# A helical minibinder against McHr from Suttonella

Near the C-terminus of McHr, a protein from Suttonella, a tryptophan sits beside a tyrosine, presenting two broad aromatic rings. They mark one end of a mostly helical site that mixes nonpolar and charged side chains. A 91-residue minibinder faced this site, chiefly with its third and fourth helices. All structures and binding outcomes described here were computed, and none was measured.

Target sequence: MTSVKITRDFIEWDNDLLSVKVEDIDHQHQQLIDIINQLCKAILTRTAPQEIPEILENLEMYTVAHFSTEEALMRIFGYQEYEKHKLQHDELVSQLQSVRLKLAQGEHHVNSDLLLYLKDWLVQHIMRSDKQLGSFLEKQGIGKNKPWYKRIF

Starting binder: MTREEIKKILKEAEKNIENISKKQIKELIEVYRHLVDKFREQYDEETELEMFLRAAGFLDALADFKEGDPKERKLAVLRMVINARLMLKLV

Predicted structure:
């Protein structure tokens, strides 16, 4: 069987669509996109299926770290939609933990359905919830001047 | 506290995420305090923003752990462990 060569990323960064206008958050979103693209390559090309558990572990780690960044900033600055936004975060983390557990038990097949779920979830979350958060943080001065975090320390 | 001791504490906390003990939570808090103190002693301006974000994430997770139901507490422990691991990489 000839492998299909993947020459285009599964999720492509589109600044007009995906930027939330906070550079540090945009960077974290691009990191998550990169990991999902790595997962897509591993699944669809079948060149290194043994790498899939490690890619999922990295996805969970970066997802949790990214959500912790947003949640801490939301709490520090008093973002009024905090609880709704955090609920969305907790639901994705729970799904990632479930996928990793079932994969370790041999009960789950990591496939294109998972890839489509992750892409849809991330793009929708960015476009709806994270753009709203980004606008709020921009008004607080986040990412506007270099040492914005030093005002808080 | 050594780097290897910290790694062991974090690994055991993650293994016991469903039924984490009060002792393990105390250990996680001690890890956090140690890493903050070490960063202050070995201050690095290039990593200050990342350290701030990871420390804030840990403290936010600790607050959720104290106030959460069992599902929320499980996720809070995961968040404490991951942020502490990332803090460890910065010192």
């Amino acid at each position: 069987m000839t492998s299909v060569k993947i020459t285009r990323d599964f999720i492509e960064w589109d600044n007009d669509l995906l930027s939330v206008k906070v550079e540090d958050i945009d960077h974290q979103h691009q990191q998550l996109i990169d990991i999902i693209n790595q997962l897509c390559k591993a699944i669809l090309t079948r060149t290194a299926p043994q790498e899939i558990p490690e890619i999922l572990e990295n996805l969970e780690m970066y997802t949790v770290a990214h959500f912790s960044t947003e949640e801490a900033l939301m709490r520090i600055f008093g973002y009024q939609e905090y609880e709704k936004h955090k609920l969305q975060h907790d639901e994705l983390v729970s799904q990632l933990q479930s996928v990793r557990l079932k994969l370790a038990q041999g009960e789950h097949h990591v496939n294109s359905d998972l890839l489509l779920y992750l892409k849809d979830w991330l793009v929708q979350h960015i476009m709806r919830s994270d753009k709203q958060l980004g606008s709020f943080l921009e008004k607080q001065g986040i990412g506007k001047n270099k040492p914005w975090y030093k005002r808080i320390f | 506290m050594t780097r290897e001791e910290i790694k062991k504490i974090l690994k055991e906390a993650e293994k016991n995420i469903e039924n984490i003990s009060k002792k393990q939570i105390k250990e996680l808090i001690e890890v956090y305090r140690h890493l903050v103190d070490k960063f202050r002693e070995q201050y690095d301006e290039e990593t200050e923003l990342e350290m701030f974000l990871r420390a804030a994430g840990f403290l936010d997770a600790l607050a959720d752990f104290k106030e959460g139901d069992p599902k929320e507490r499980k996720l809070a422990v995961l968040r404490m462990v991951i942020n502490a691991r990332l803090m460890l990489k910065l010192v």

Each variant was built on the current lead, initially the starting binder. Its changes were carried forward only if it became the new lead.

## 1. Positions 48, 74 and 82

The binder received E48->F, K74->L and I82->F. E48 had rested on target Y149, K74 had grazed Q97, and I82 had packed against M61 and V64.

With these changes in place, the binder was predicted to bind far more loosely. No reliable pose emerged, so the cause was uncertain, though a phenyl ring may have been too bulky at position 82.

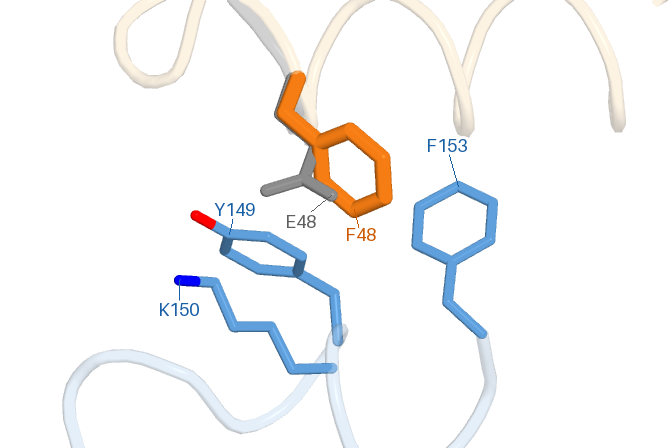
E48->F laid onto the earlier pose near target Y149, K150 and F153, with the old side chain gray, the new one orange and target residues blue. In every panel, a dashed line is a polar contact in that particular model; the text counts only contacts that most of the models share.

## 2. Positions 48, 52, 54 and 56

This variant combined E48->V, F52->Y, R54->W and A56->E. On the target, E48 had met Y149, and F52 had lain against Y149, I152 and F153. R54 had hydrogen-bonded to T69, while A56 had brushed A72.

The variant was expected to bind much less tightly than the current lead and could not be placed with confidence. Adding a hydroxyl and a carboxylate near nonpolar surface could have been costly, as could losing the arginine.

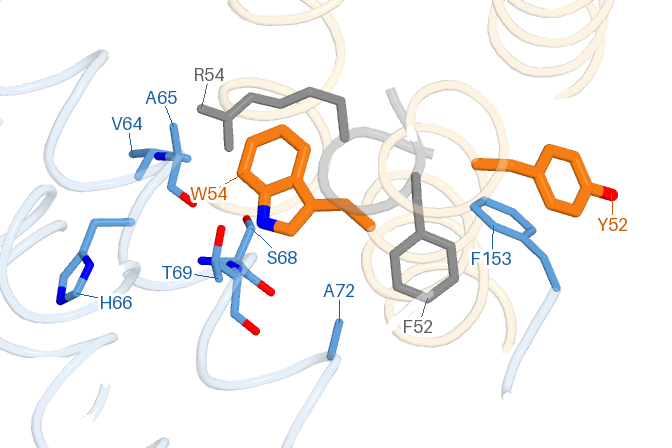
R54->W and F52->Y laid onto the earlier pose near target A65, T69 and F153.

## 3. Positions 54, 56 and 75

The changes were R54->K, A56->V and L75->A. Binder R54 had bonded to target T69, A56 had just reached A72, and L75 had covered D90 and V93.

The modelled complex appeared far less stable, with no dependable arrangement. Even modest substitutions alter fit: lysine has fewer hydrogen-bond donors than arginine, valine needs more room than alanine, and alanine lacks leucine's reach. Any of these might have mattered.

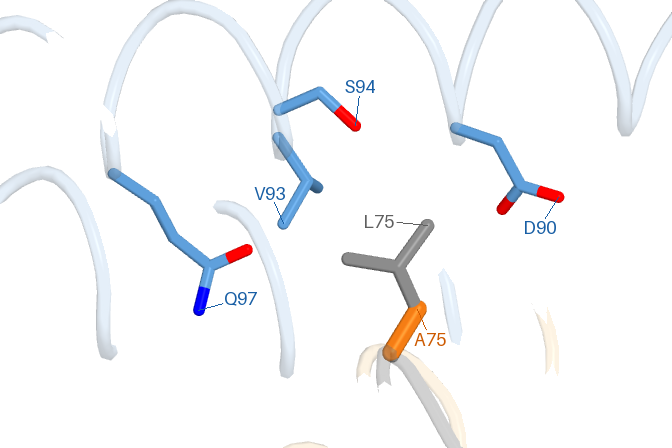
L75->A laid onto the earlier pose near target D90, V93, S94 and Q97.

## 4. Positions 52, 54, 74 and 78

F52->W, R54->I, K74->R and L78->F came together. F52 had occupied the target patch of Y149, I152 and F153, and R54 had bonded to T69. K74 had skimmed Q97, and L78 had packed on V64 and Q97.

Predicted binding was severely impaired, and the pose was unresolved. Two enlarged side chains may have crowded the interface, while isoleucine could not replace the bond to target T69.

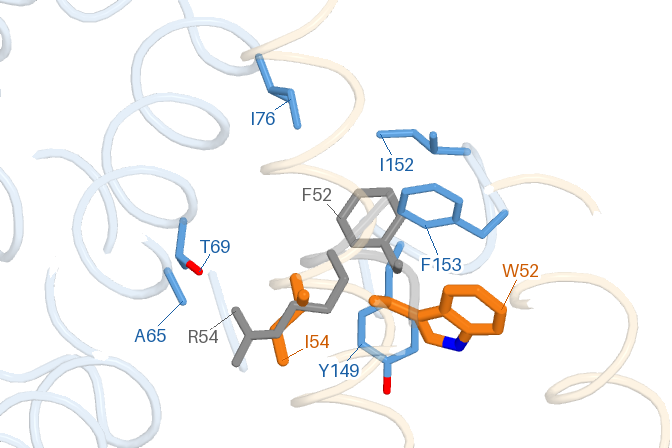
F52->W and R54->I with target T69, Y149, I152 and F153.

## 5. Positions 52, 53 and 63

The binder took F52->Y, L53->V and A63->S. F52 had contacted target Y149, I152 and F153, L53 had rested on T69, and A63 had scarcely reached R75.

The computed effect on binding was strongly unfavorable. The binder settled in a different pose, with Y52 on target S68, V53 on W148 and Y149, and S63 faintly touching Q31. The shift suggested that the altered third helix no longer suited its original seat.

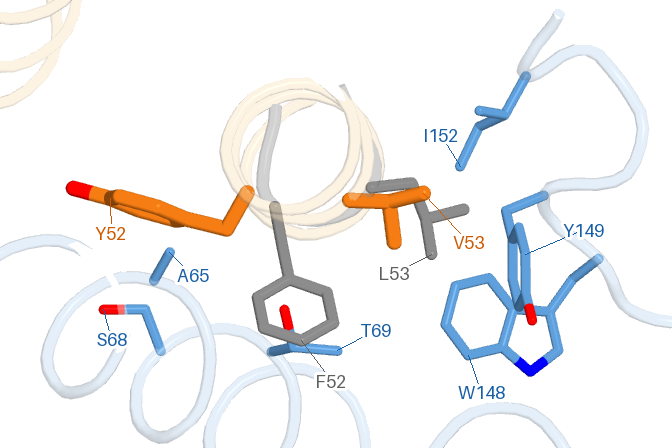
F52->Y and L53->V, with the old binder laid onto the new pose, near target S68, W148 and Y149.

## 6. Positions 45, 48 and 78

This variant carried E45->D, E48->Y and L78->I. Binder E45 had formed a salt bridge with target K150, E48 had leaned on Y149, and L78 had met V64 and Q97.

Once changed, the binder was predicted to hold the target far more weakly, and no trustworthy pose was found. Shortening one acid and removing another may have weakened attraction to target K150. Beta-branched isoleucine also suits a helix less well than leucine.

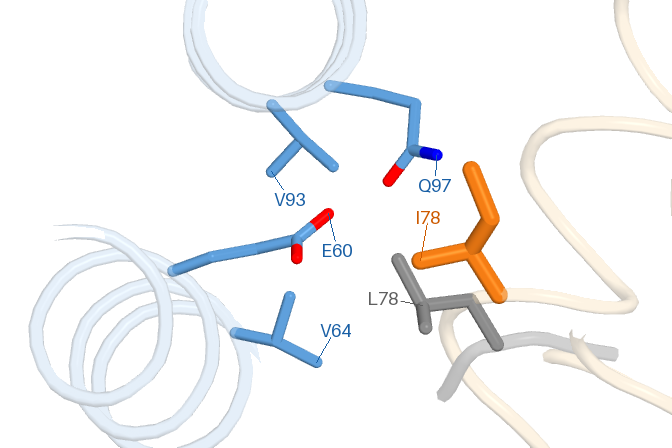
L78->I with target E60, V64, V93 and Q97.

## 7. Positions 63 and 86

The changes were A63->L and L86->F. Both old residues had made only marginal contact, A63 with target R75 and L86 with target M61 and A65.

The variant was expected to bind more tightly and became the current lead. Binder F86 packed on target M61, Y62 and A65, whereas L63 still only grazed R75. The ring plausibly filled nonpolar space that leucine had left open, although neither change was tested alone.

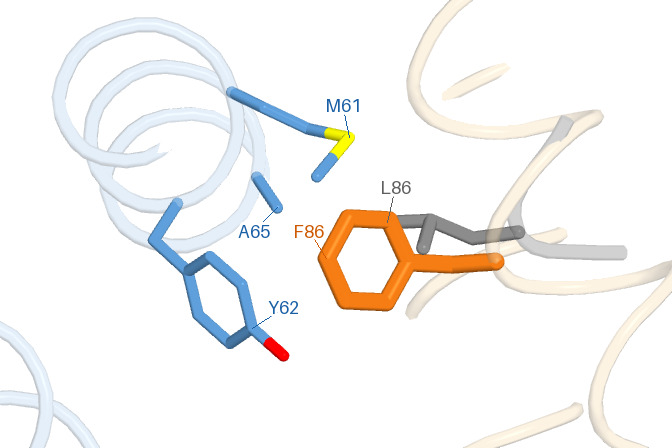
L86->F with target M61, Y62 and A65.

## 8. Positions 43, 49, 52 and 83

Y43->R, L49->F, F52->Y and N83->H were introduced. In the current lead, loop residue Y43 had brushed target K150, L49 had packed on W148 and Y149, F52 had met I76 and F153, and N83 had hydrogen-bonded to S68.

The modelled complex looked much less stable and had no well-defined pose. Tyrosine at 52 had now accompanied three large predicted losses. Its hydroxyl may have suited the nonpolar patch poorly, but other changes were always present.

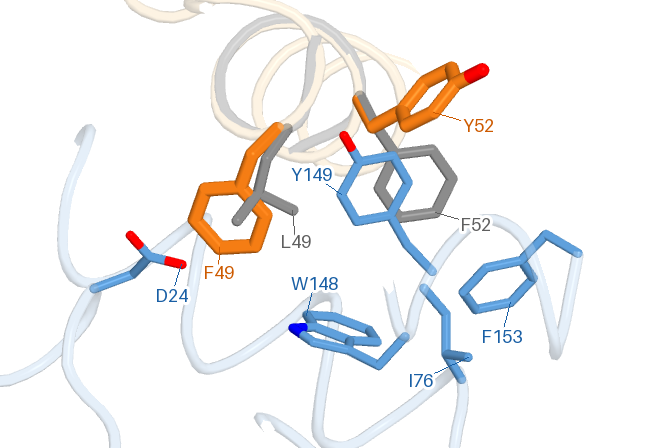
L49->F and F52->Y laid onto the earlier pose near target I76, W148, Y149 and F153.

## 9. Positions 48 and 78

E48->K and L78->R added positive charge to the binder. E48 had packed on and hydrogen-bonded to target Y149 and had paired with K150. L78 had rested on Q97.

In binding terms, the variant was predicted to be heavily impaired. Binder K48 barely reached target Y149 and lost the salt bridge. R78 gained one with target E60 but lay near the like charge of R100. Binder R54 also lost its bond to target T69, and L75 left D90. The new ion pair and a few gains along the third helix apparently could not repay these losses.

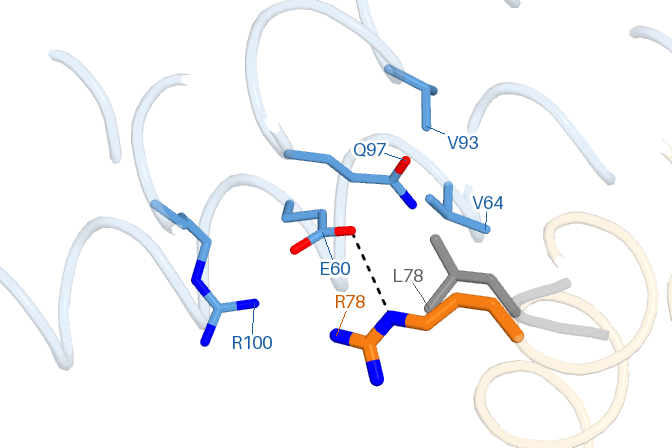
L78->R with target E60, Q97 and R100.

## 10. Positions 52 and 53

This variant paired F52->M with L53->Q. Binder F52 had packed on target I76 and F153, and L53 on T69 and L73.

The predicted effect on binding was sharply unfavorable, leaving the pose undetermined. Both replacements were flexible, and glutamine brought an amide to a largely nonpolar contact, so the pair may have packed less firmly.

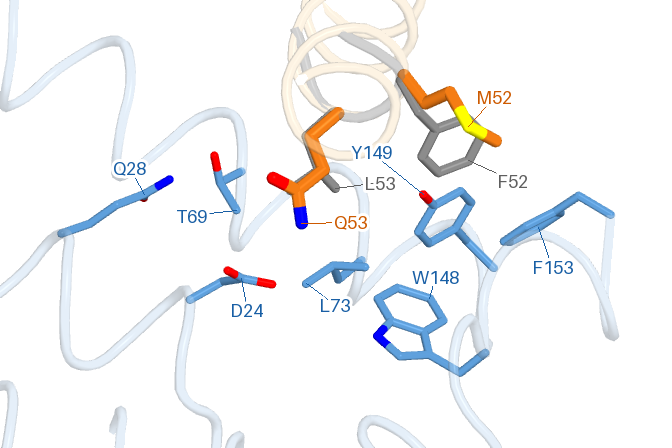
F52->M and L53->Q laid onto the earlier pose near target T69, L73 and F153.

## 11. Positions 49 and 54

The binder received L49->Q and R54->A. L49 had lain on target W148 and Y149. R54 had hydrogen-bonded to T69 and the backbone of A65.

So altered, the binder was expected to bind far more loosely, and its placement was unreliable. Alanine could make neither of the arginine's bonds, which offered one possible explanation. Poorer packing of glutamine on the target's rings offered another.

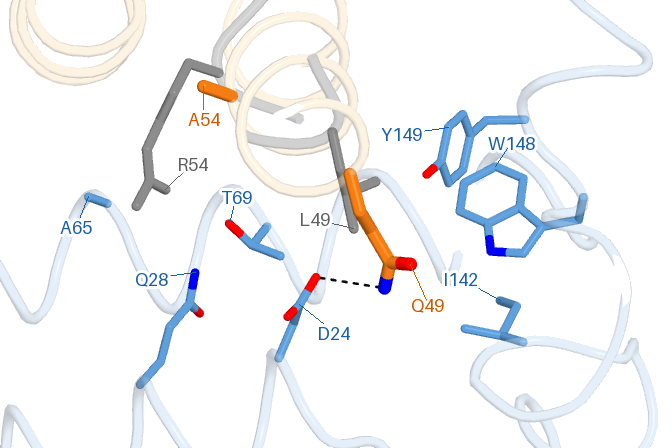
L49->Q and R54->A with target A65, T69, W148 and Y149.

## 12. Positions 52, 56 and 79

The changes were F52->P, A56->D and R79->N. F52 had met target I76 and F153, and A56 had grazed A72. R79 had packed on V64 and paired with E71, close to the positive K86.

The variant was predicted to bind much less tightly than the current lead, with no convincing pose. Proline probably disturbed the third helix, and neutral asparagine could not keep the salt bridge to target E71.

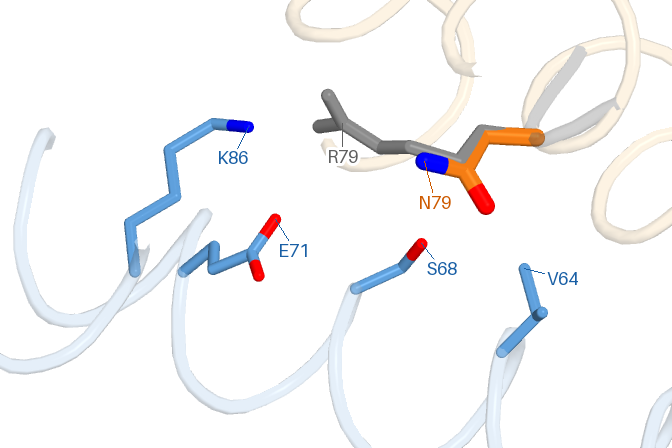
R79->N laid onto the earlier pose near target V64, S68, E71 and K86.

## 13. Positions 52, 54, 63 and 83

F52->A, R54->L, L63->H and N83->L were combined. On the target, F52 had contacted I76 and F153, R54 had bonded to A65 and T69, L63 had brushed R75, and N83 had bonded to S68.

The computed complex appeared less stable, though the loss was not drastic. Binder A52 sat against target Y149, I152 and F153, and M51 also reached F153. L54 had no lasting contact, H63 still grazed target R75, and L83 packed on A65 and S68. Repacking perhaps offset the missing ring, while the lost hydrogen bonds went unreplaced.

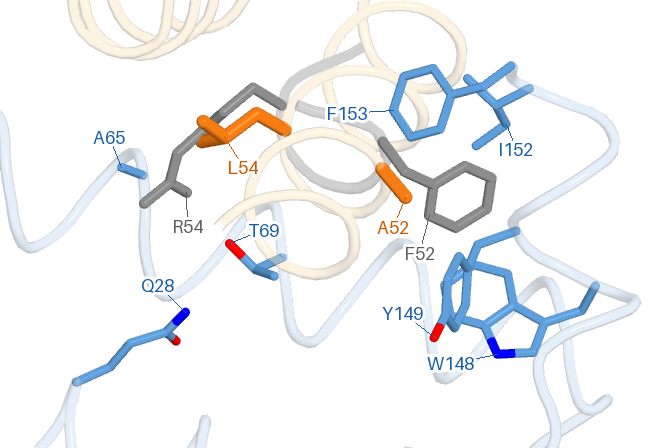
F52->A and R54->L with target A65, T69, Y149, I152 and F153.

## 14. Positions 17, 60 and 82

This variant held I17->K, D60->N and I82->T. Loop residue I17 had skimmed target Q97, and I82 had packed on M61 and V64. D60 had formed a salt bridge with target R75 but had lain close to the acidic E71.

Predicted binding was greatly improved, and the variant became the current lead. Binder N60 packed on target A72 and R75 and hydrogen-bonded to R75 and Y82. T82 added contact with target A65, while K17 remained marginal. Binder L63 now packed on target R75, and D64 engaged Y82 and K86.

The neutral amide probably relieved repulsion from target E71 while keeping a hold on R75, although the three changes were never separated.

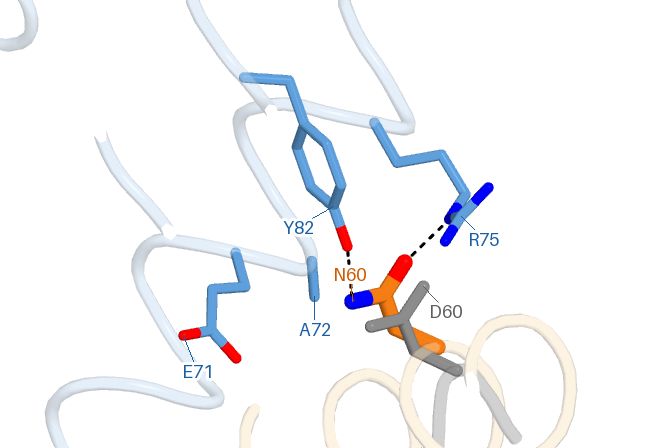
D60->N with target E71, A72, R75 and Y82.

## 15. Positions 53 and 74

The changes were L53->Y and K74->P. Binder L53 had packed on target T69, and K74 had lacked a consistent partner.

The computed effect on binding was essentially null, so the current lead stayed. Y53 hydrogen-bonded to target D24 and packed on D24, T69 and L73. P74 made no steady contact, and binder D64 lost its packing on target K86. A cost of proline in the fourth helix may have cancelled a gain from tyrosine, or neither may have mattered much.

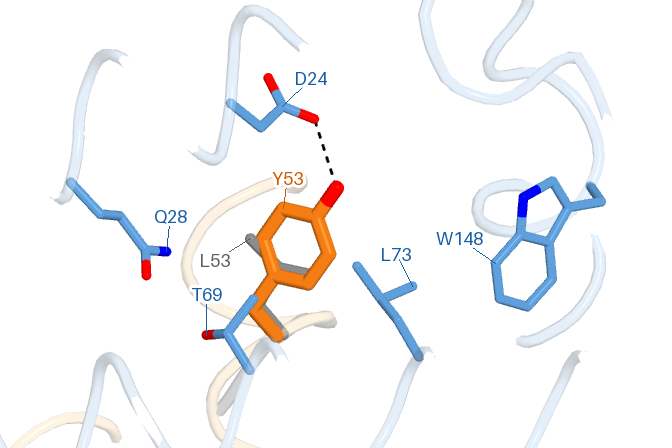
L53->Y with target D24, T69 and L73.

## 16. Positions 16, 49, 51 and 53

The binder took N16->D, L49->K, M51->F and L53->Y. L49 had rested on target Y149 and L53 on T69, while N16 and M51 had no steady target contact.

With these changes adopted, the binder was predicted to bind more tightly, and it became the current lead. K49 kept the packing on target Y149 and formed a salt bridge with D24. Y53 hydrogen-bonded to target D24 and W148 and packed against both, as well as T69 and L73. D16 and F51 stayed out of steady contact.

Tyrosine had brought no net gain in the previous variant. Here it may have benefited from the neighboring lysine, the absence of proline, or both.

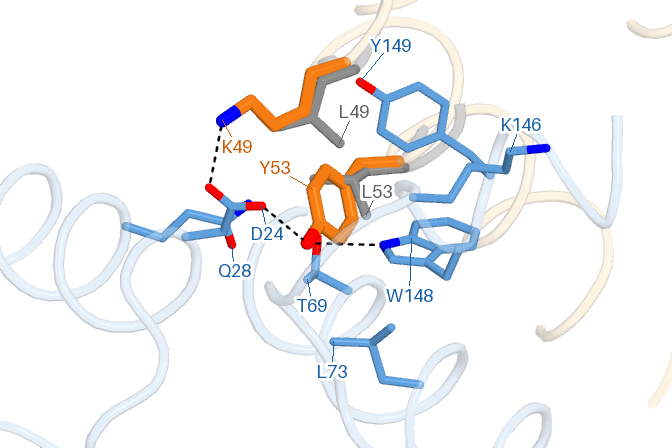
L53->Y and L49->K with target D24, T69, L73, W148 and Y149.

## 17. Positions 53, 63, 79 and 82

This variant combined Y53->R, L63->K, R79->Y and T82->Y. Y53 had bridged target D24 and W148, and L63 had packed on R75. R79 had paired with target E71 and D90, and T82 had met M61 and V64.

The variant was expected to bind far less tightly than the current lead. Binder R53 formed a salt bridge with target D24 but lost L73 and W148, and K63 lay against the like-charged R75. Binder Y79 traded two salt bridges for a hydrogen bond to target D90, while the new tyrosine at 82 bonded to target E60 and R100. The added bonds apparently did not make up for the lost packing and charge pairing.

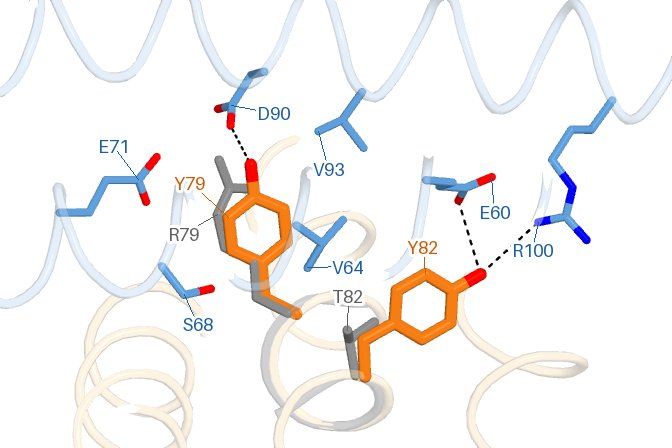
R79->Y and T82->Y with target E60, V64, E71, D90 and R100.

## 18. Positions 49 and 53

The changes were K49->S and Y53->M. Binder K49 had paired with target D24 and packed on Y149. Y53 had hydrogen-bonded to D24 and W148 while covering T69 and L73.

Carrying both changes, the modelled complex appeared far less stable. S49 hydrogen-bonded to target D24, and M53 touched the same four residues as tyrosine but without its hydrogen bonds. The salt bridge from binder E48 to target K150 also disappeared. Despite new bonds to target Q31 and S68 elsewhere, the result suggested that packing could not substitute for the charge and hydroxyl at this end.

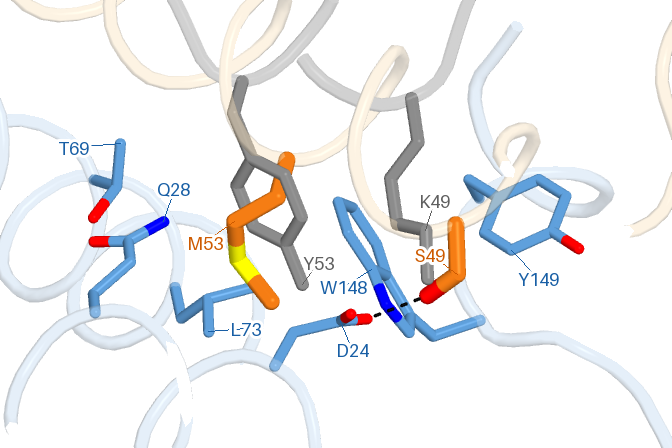
Y53->M and K49->S with target D24, T69, L73, W148 and Y149.

## What the predictions favored

Variant 16 was the best design overall, combining the changes from variants 7, 14 and 16. It had a confidently modelled interface and was predicted to bind far better than the starting binder.

Final binder: MTREEIKKILKEAEKDKENISKKQIKELIEVYRHLVDKFREQYDEETEKEFFYRAAGFLNALLDFKEGDPKERKLAVLRMVTNARFMLKLV

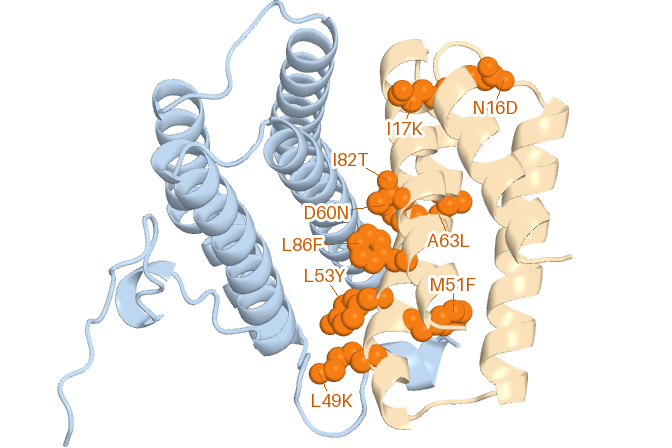
The whole final complex, with the target pale blue, the binder pale orange and side chains that differ from the start shown as orange spheres.

On the binder's third helix, the predictions favored an acid at 48 for target K150, and lysine at 49 together with tyrosine at 53 around target D24 and W148. Phenylalanine at 52 and alanine at 56 met the target's aromatic end, and arginine persisted at 54 beside target A65. Near target E71 and R75, the preferred combination was a neutral amide at 60, leucine at 63 and the original aspartate at 64.

On the fourth helix, the predictions favored leucines at 75 and 78, arginine at 79 for target E71 and D90, and asparagine at 83 for target S68. A compact threonine at 82 and phenylalanine at 86 covered the patch around target M61.

The changes to avoid, judged by predicted binding, included removing the acid at 48 or the arginine at 54 or 79, replacing F52, and putting a ring at 82. Every variant made several changes, so these preferences applied most securely in combination.